# Reading a nanobody interface on a GNAT acetyltransferase

A lone bulky tryptophan stands out among the alanines and glutamates of a helix near the end of the target chain. That helix and a neighboring strand form the site studied here, on a GNAT family acetyltransferase from Bacillota, possibly just one domain of it. The binder is a nanobody. All structures and binding outcomes below come from computation, and none is measured.

Target sequence: MNELFIPTLHTFAMNNLFTGSCGAFRFRAEPKVVMATPKEVDFAQSTIVAEFWHGPFCYEKSEMEGKEIFPMTEEGRLAMKAWLESKV

Starting nanobody: QVQLQESGGGLVQPGGSLRLSCAASGSISSNTIWGWYRQAPGKQREPVAISFSDGSTKYAEPVKGRFTISRDNAQNKVYLQMNSLKPEDTAVYYCWLYDNNYRRHSWGQGTQVTVSS

Computed backbone of the complex, before any changes:
Amino acid sequence: MNELFIPTLHTFAMNNLFTGSCGAFRFRAEPKVVMATPKEVDFAQSTIVAEFWHGPFCYEKSEMEGKEIFPMTEEGRLAMKAWLESKV
Amino acid sequence: QVQLQESGGGLVQPGGSLRLSCAASGSISSNTIWGWYRQAPGKQREPVAISFSDGSTKYAEPVKGRFTISRDNAQNKVYLQMNSLKPEDTAVYYCWLYDNNYRRHSWGQGTQVTVSS
Repeated sequence: MNELFIPTLHTFAMNNLFTGSCGAFRFRAEPKVVMATPKEVDFAQSTIVAEFWHGPFCYEKSEMEGKEIFPMTEEGRLAMKAWLESKV
Repeated sequence: QVQLQESGGGLVQPGGSLRLSCAASGSISSNTIWGWYRQAPGKQREPVAISFSDGSTKYAEPVKGRFTISRDNAQNKVYLQMNSLKPEDTAVYYCWLYDNNYRRHSWGQGTQVTVSS
């Protein structure tokens, strides 16, 4: 089983997109941050959109093989990791 | 608004089997992710088995081949069949539901599974 590197919840909460790979397998995890106040993330409404494909081309030059949306919580991040790993 | 109720936990000897059930009350959509997470004493809650909305499943490595997640969408239930149980499976098992259409996630109260001679 291939374990993927997924950044921390904080990375996504800071509105940072992440792309990664495992051999030909490629994925993109894009946060959709909703703010509860100007300074605080609304984790109940924020999500992470995950998409994957098998290389060799980048996201813009490829057709996505699957897409799923996860809540922006630690459990959601772990579910996203599990989902991506199930597609390797 | 959605409440989850687990059942089926208990004390079992090594090598035994248990079947956990989780029922959702309230309205849920067709776009759901169901999961079983567990938390052993002194450890963080970790995913055990997840059933994704696209029909795929994923198991944690320590339980692969021994545990099976299944769902009954008509009755809004998810199950975890646990076979060949080991002492390291001892934990509180939590049912988790994410409804993507309503952007709501819910936890059950947890059910204790203890595997011991």

Numbering runs sequentially along each chain, without an antibody scheme. Every substitution is in the binder, and each variant is compared with the baseline, the best design up to that point.

## The CDR3 periphery

What does R104E do, reversing the charge of a CDR3 residue with no steady target contact? The calculation is about indifferent, and the baseline stands. The glutamate finds no lasting partner either, which probably explains why its charge matters so little.

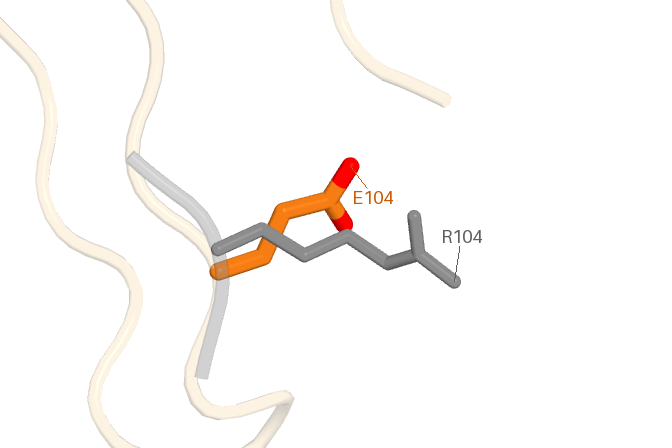
R104E has no target residue near enough to draw; in the close-ups, old side chains are gray, new ones orange and target residues blue. Only one of the repeated predictions is pictured each time, with dashes for its possible hydrogen bonds; some don't hold up in repeat predictions, and the text doesn't count them.

## CDR2 and its neighbors

Binder S56, in CDR2, hydrogen-bonds to target K87. How does S56M fare? It is expected to be a weaker binder and is dropped. Methionine rests against target S86, and binder H105 gains contact with target P71, but the bond to K87 is gone. The added packing apparently cannot repay that loss.

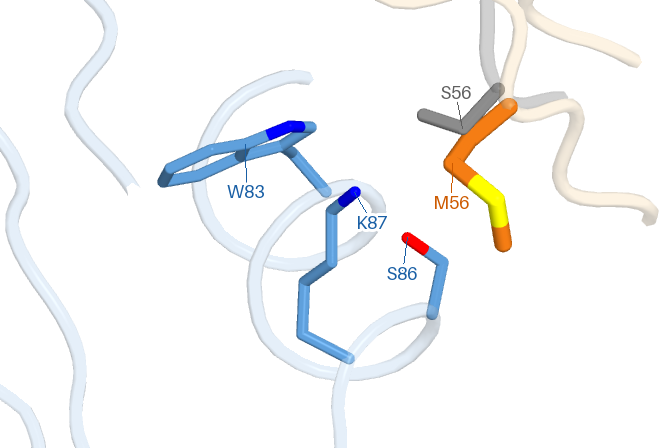
S56M beside target W83, S86 and K87.

What if the same serine, the partner of target K87, becomes an aromatic residue in S56W? The calculation strongly disfavors it, and serine stays. No reliable complex emerges, so there are no contacts to read. Plausibly, the large ring both removes the hydroxyl and crowds the end of the helix.

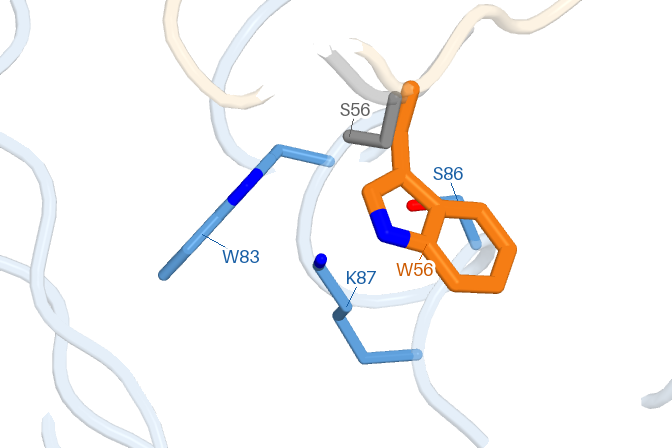
S56W with target W83, S86 and K87.

In CDR1, binder W34 has no steady target contact, while S53 in CDR2 hydrogen-bonds to target E68. What comes of W34Y+S53R? The pair is favored by the calculation and becomes the baseline. Y34 remains out of contact, but R53 lies against E68 and forms a salt bridge with it. Binder R103 picks up packing and a backbone hydrogen bond at target Q45, while binder N100 loses its bond to the backbone of target I69. The new charge pair is the likeliest cause, though the two substitutions are not separated here.

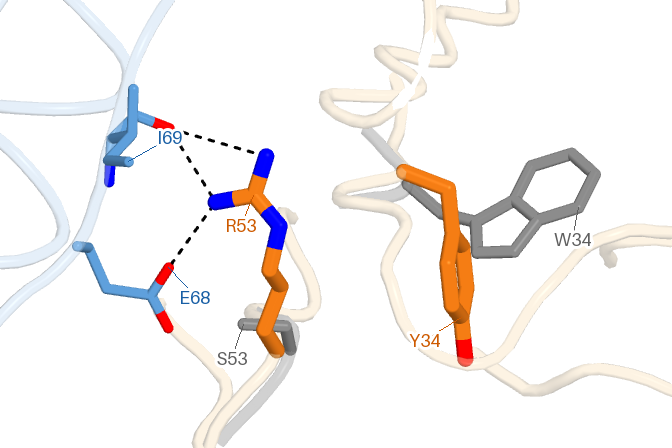
W34Y+S53R, with target E68 and I69.

Binder D54 hydrogen-bonds to target W83 and forms a salt bridge with target K87. What does one more methylene do in D54E? A weaker binder is expected, so aspartate is kept. Glutamate retains both interactions but brings its negative charge close to target E68. Binder S56 also loses its bond to K87, and binder R103 its packing on target Q45. The extra reach seems to cause repulsion and disturb the neighboring serine.

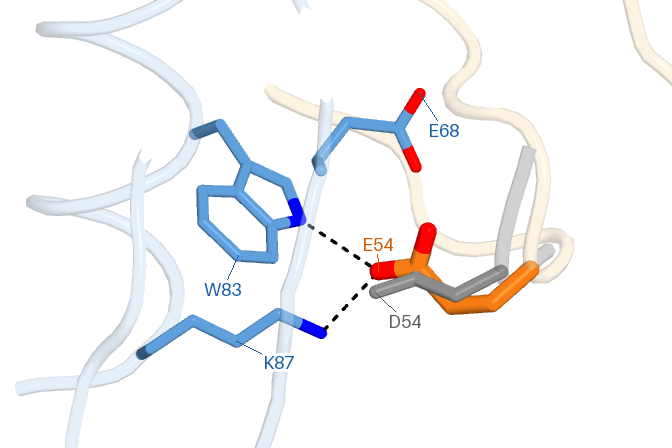
D54E among target E68, W83 and K87.

## The loops along the target strand

How does N100S compare, shortening a CDR3 residue that lies against target I69? Predicted binding is about the same, and the baseline is unchanged. Serine touches I69 too, suggesting that this contact does not need the amide.

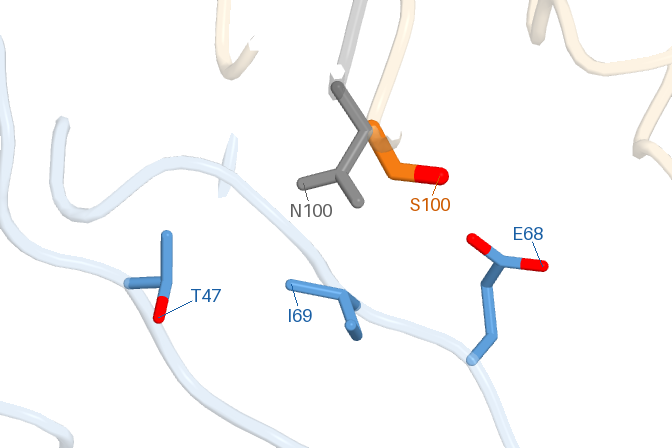
N100S near target T47, E68 and I69.

The ring of binder Y98, also in CDR3, covers target F70 and P71. What follows from Y98N? This variant is expected to be a much weaker binder and is set aside. Asparagine hydrogen-bonds to the backbone of target I69 but gives up the ring's packing. Binder D54 loses its bond to target W83, and binder E61 and R103 lose contact with target M1 and Q45, respectively. A polar bond appears to be a poor exchange for covering a hydrophobic patch.

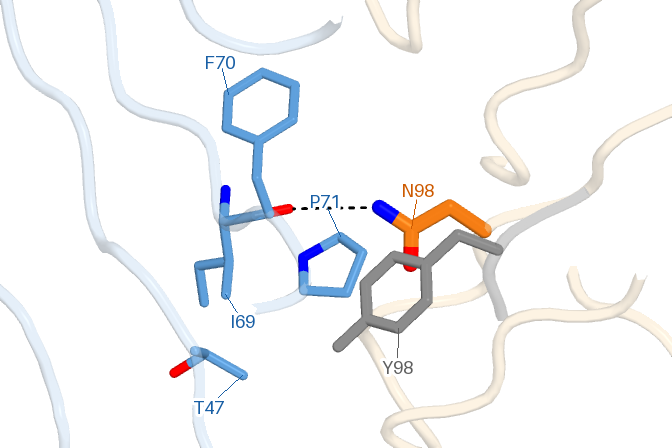
Y98N with target T47, I69, F70 and P71.

Binder R53 packs against target E68 and pairs with its charge. What is the effect of R53Q? It is heavily disfavored by the calculation, and arginine remains. Glutamine still packs against E68 and hydrogen-bonds to it. Both Q53 and binder N100 bond to the backbone of target I69, while binder R103 loses its packing on target Q45. Neutral bonds seem unable to replace the salt bridge, which supports crediting S53R for the earlier gain.

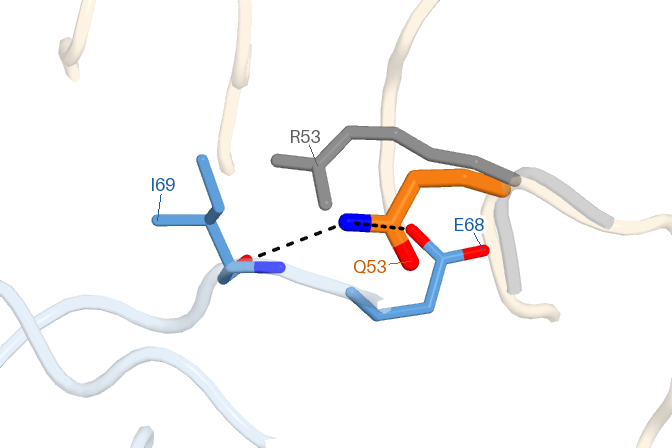
R53Q beside target E68 and I69.

## Where strand meets helix

Binder F52, in CDR2, touches target F70, A82 and W83, spanning strand and helix. How does the aliphatic side chain of F52L fare? The calculation disfavors it sharply, so phenylalanine stays. The model cannot place this variant with confidence. Leucine is hydrophobic but probably lacks the flat surface needed between the target's rings.

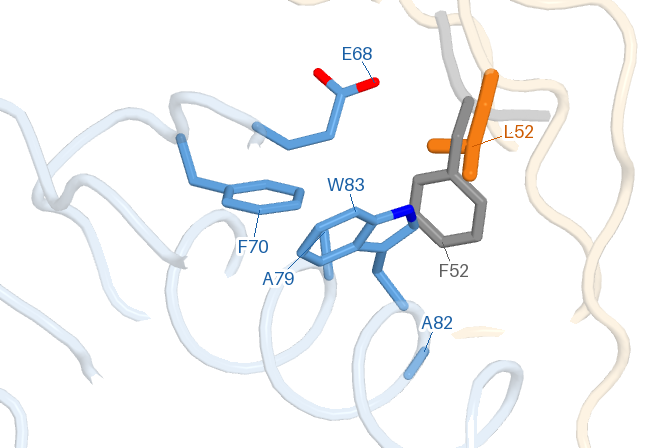
F52L, overlaid on the baseline pose, with target E68, F70, A79, A82 and W83.

What about H105S, at a CDR3 histidine that only grazes target T73? It is expected to be a stronger binder and takes over as the baseline. Serine just brushes target P71, and binder W96 gains packing against target E75. A smaller residue may let the loop settle, but these modest contact changes do not clearly explain the gain.

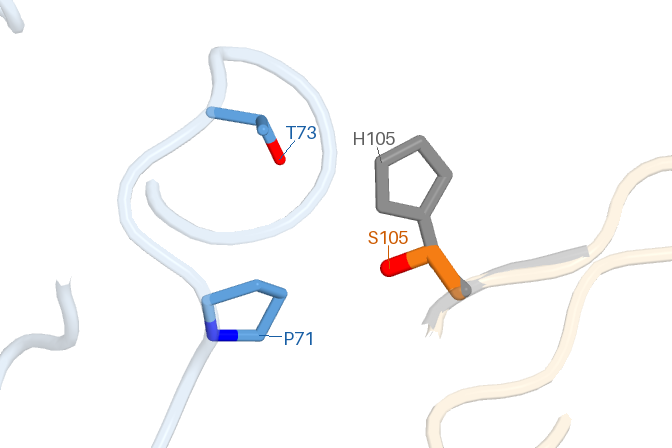
H105S near target P71 and T73.

## The helix face and its rim

Binder D54 engages target W83 and K87, and binder K58, also in CDR2, lies along target A82 and S86. What happens with D54H+K58R? The calculation strongly disfavors the pair, which is discarded without yielding a trustworthy pose. Losing the negative charge opposite K87 is a plausible cause, although the arginine may contribute.

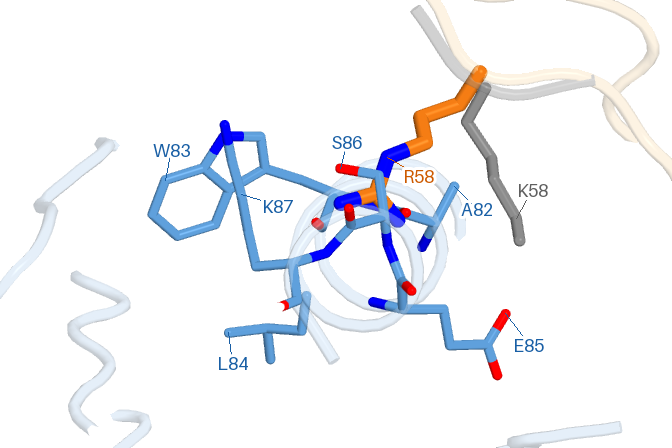
K58R from D54H+K58R, overlaid on the baseline pose, with target A82, W83, E85, S86 and K87.

In CDR3, binder W96 rests on target P71, E75 and A79, and binder N100 on target I69. Where does W96R+N100L lead? A far weaker binder is expected, and the baseline holds. The docking is uncertain. Putting a flexible, charged chain where a broad ring covers proline and alanine could be costly, but neither substitution is tested alone.

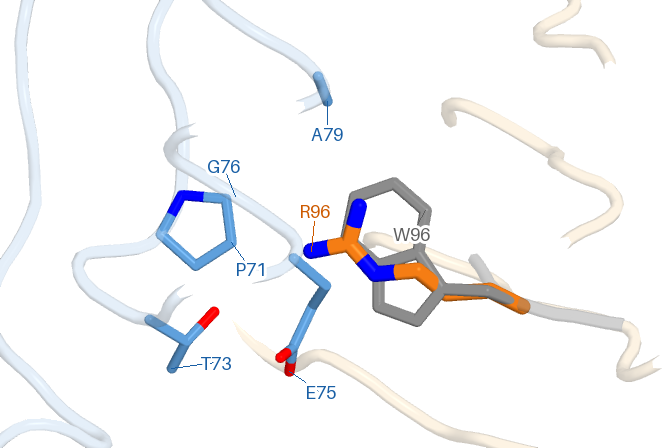
W96R from W96R+N100L, overlaid on the baseline pose, with target P71, T73, E75, G76 and A79.

## Across the strand and helix

What does Y98F do, removing the hydroxyl from the binder ring that lies on target F70 and P71? The calculation rates it about level, and tyrosine is retained. Phenylalanine keeps that packing and also reaches target I69. Binder W107 gains a hydrogen bond to target E75, while binder R103 loses one to the backbone of target Q45. Taken with Y98N, this suggests that the ring is what counts.

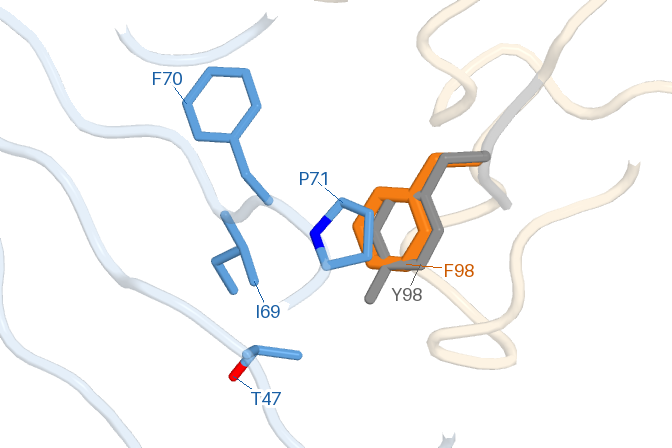
Y98F with target T47, I69, F70 and P71.

Binder N100 still lies against target I69. How does the branched side chain of N100T compare? The calculation favors it, making it the new baseline. Threonine only skims target E68 and I69. Elsewhere, binder framework residue R45 forms a salt bridge with target E75, while binder W96 loses contact with E75 and binder R103 no longer bonds to target Q45. Since serine made little difference, threonine's branch may help shape the loop; its own contacts do not account for the result.

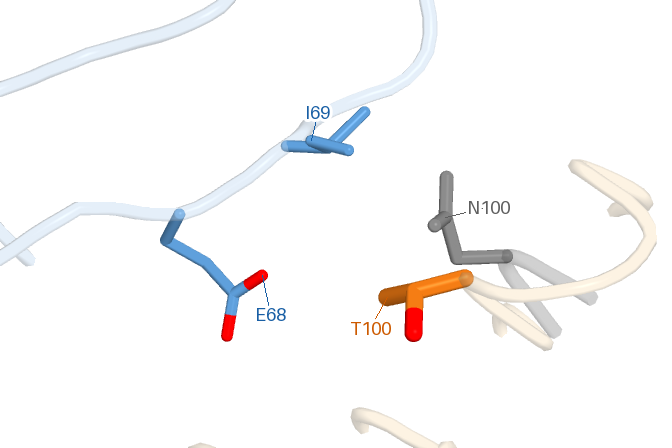
N100T beside target E68 and I69.

With binder F52 against target F70, A82 and W83, and binder T100 lightly touching target E68 and I69, what does F52H+T100R do? It is expected to bind much more weakly and is not kept. No dependable pose is found. Histidine's smaller, polar ring may suit the hydrophobic patch poorly, though the arginine could share responsibility.

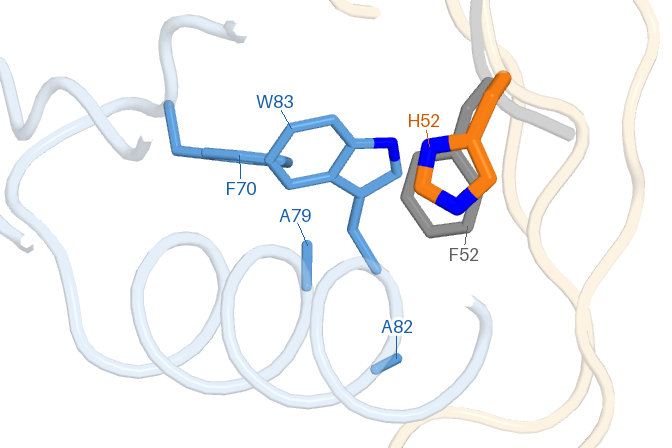
F52H from F52H+T100R, overlaid on the baseline pose, with target F70, A79, A82 and W83.

What results from S56K+Y98V, which replaces the binder's serine at target K87 and its ring over target F70 and P71? The pair is strongly disfavored by the calculation, leaving the baseline in place. The nanobody shifts, with K56 near the like charge of K87 and V98 against target P71, E75, G76 and A79. Binder N31, Y37 and K58 make new interactions, but binder I33, R45 and I50 lose theirs with target E68, E75 and A79, respectively. Repulsion and the missing ring may both contribute.

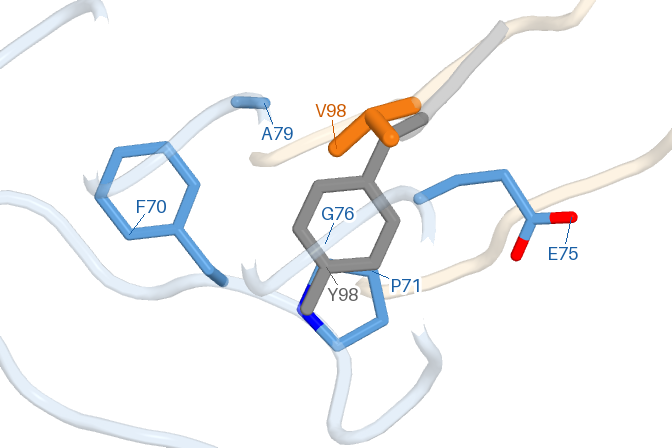
Y98V from S56K+Y98V, with the old binder overlaid on the new pose, near target F70, P71, E75, G76 and A79.

What does F52Y do, adding a hydroxyl to the binder ring that meets target F70, A82 and W83? A much weaker binder is expected, so F52 remains. The complex cannot be modelled reliably. The hydroxyl may lack room or a polar partner, and the leucine and histidine variants also fit a picture of a snug, nonpolar site.

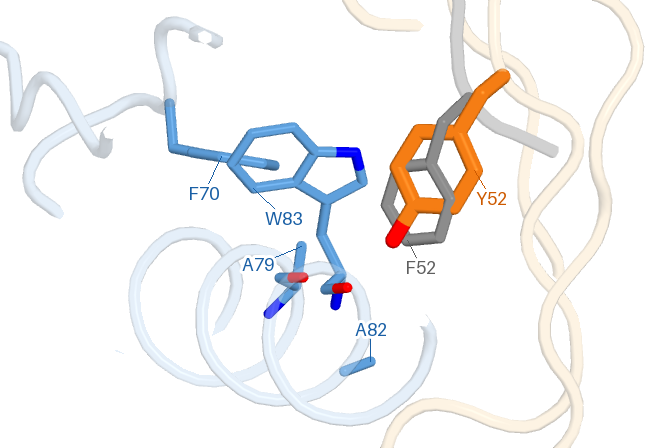
F52Y, overlaid on the baseline pose, with target F70, A79, A82 and W83.

Binder S56 bonds to target K87, and binder T100 skims target E68 and I69. How does S56R+T100W fare? The calculation disfavors it by a wide margin, and it is dropped. No convincing pose results. Arginine may repel K87 and tryptophan may crowd the strand, but their effects cannot be told apart.

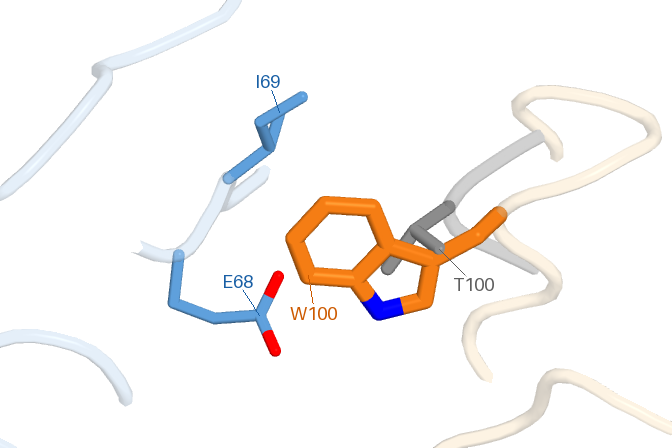
T100W from S56R+T100W, overlaid on the baseline pose, with target E68 and I69.

## What the target asks of a binder

The best design carries W34Y+S53R+N100T+H105S. It is expected to be a much stronger binder than the starting nanobody, and its interface is modelled with confidence.

Final nanobody: QVQLQESGGGLVQPGGSLRLSCAASGSISSNTIYGWYRQAPGKQREPVAISFRDGSTKYAEPVKGRFTISRDNAQNKVYLQMNSLKPEDTAVYYCWLYDTNYRRSSWGQGTQVTVSS

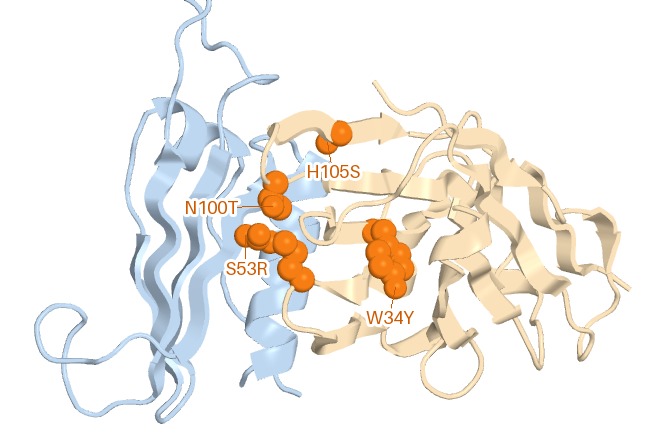
The final complex, with the target pale blue, the binder pale orange and side chains that differ from the start as orange spheres.

The predictions favor an aromatic core in the binder: phenylalanine at 52 against target F70, A82 and W83, and tyrosine or phenylalanine at 98 over target F70 and P71. Binder W96 covers target P71 and A79 and looks worth keeping, though it is changed only as part of a pair.

Around that core, they favor matched charges of the right length: arginine at binder position 53 for target E68, aspartate at 54 for target W83 and K87, and a small serine at 56 for K87. The binder framework adds Y37, R45 and W107 around target E75, none of them varied. At the CDR3 rim, threonine at 100 and serine at 105 are preferred, for reasons the contacts leave open.

The predictions argue against leucine or tyrosine at binder position 52, losing the ring at 98, neutralizing 53, lengthening 54 or enlarging 56. Positive charge beside target K87 also looks unfavorable, although that evidence comes only from paired substitutions.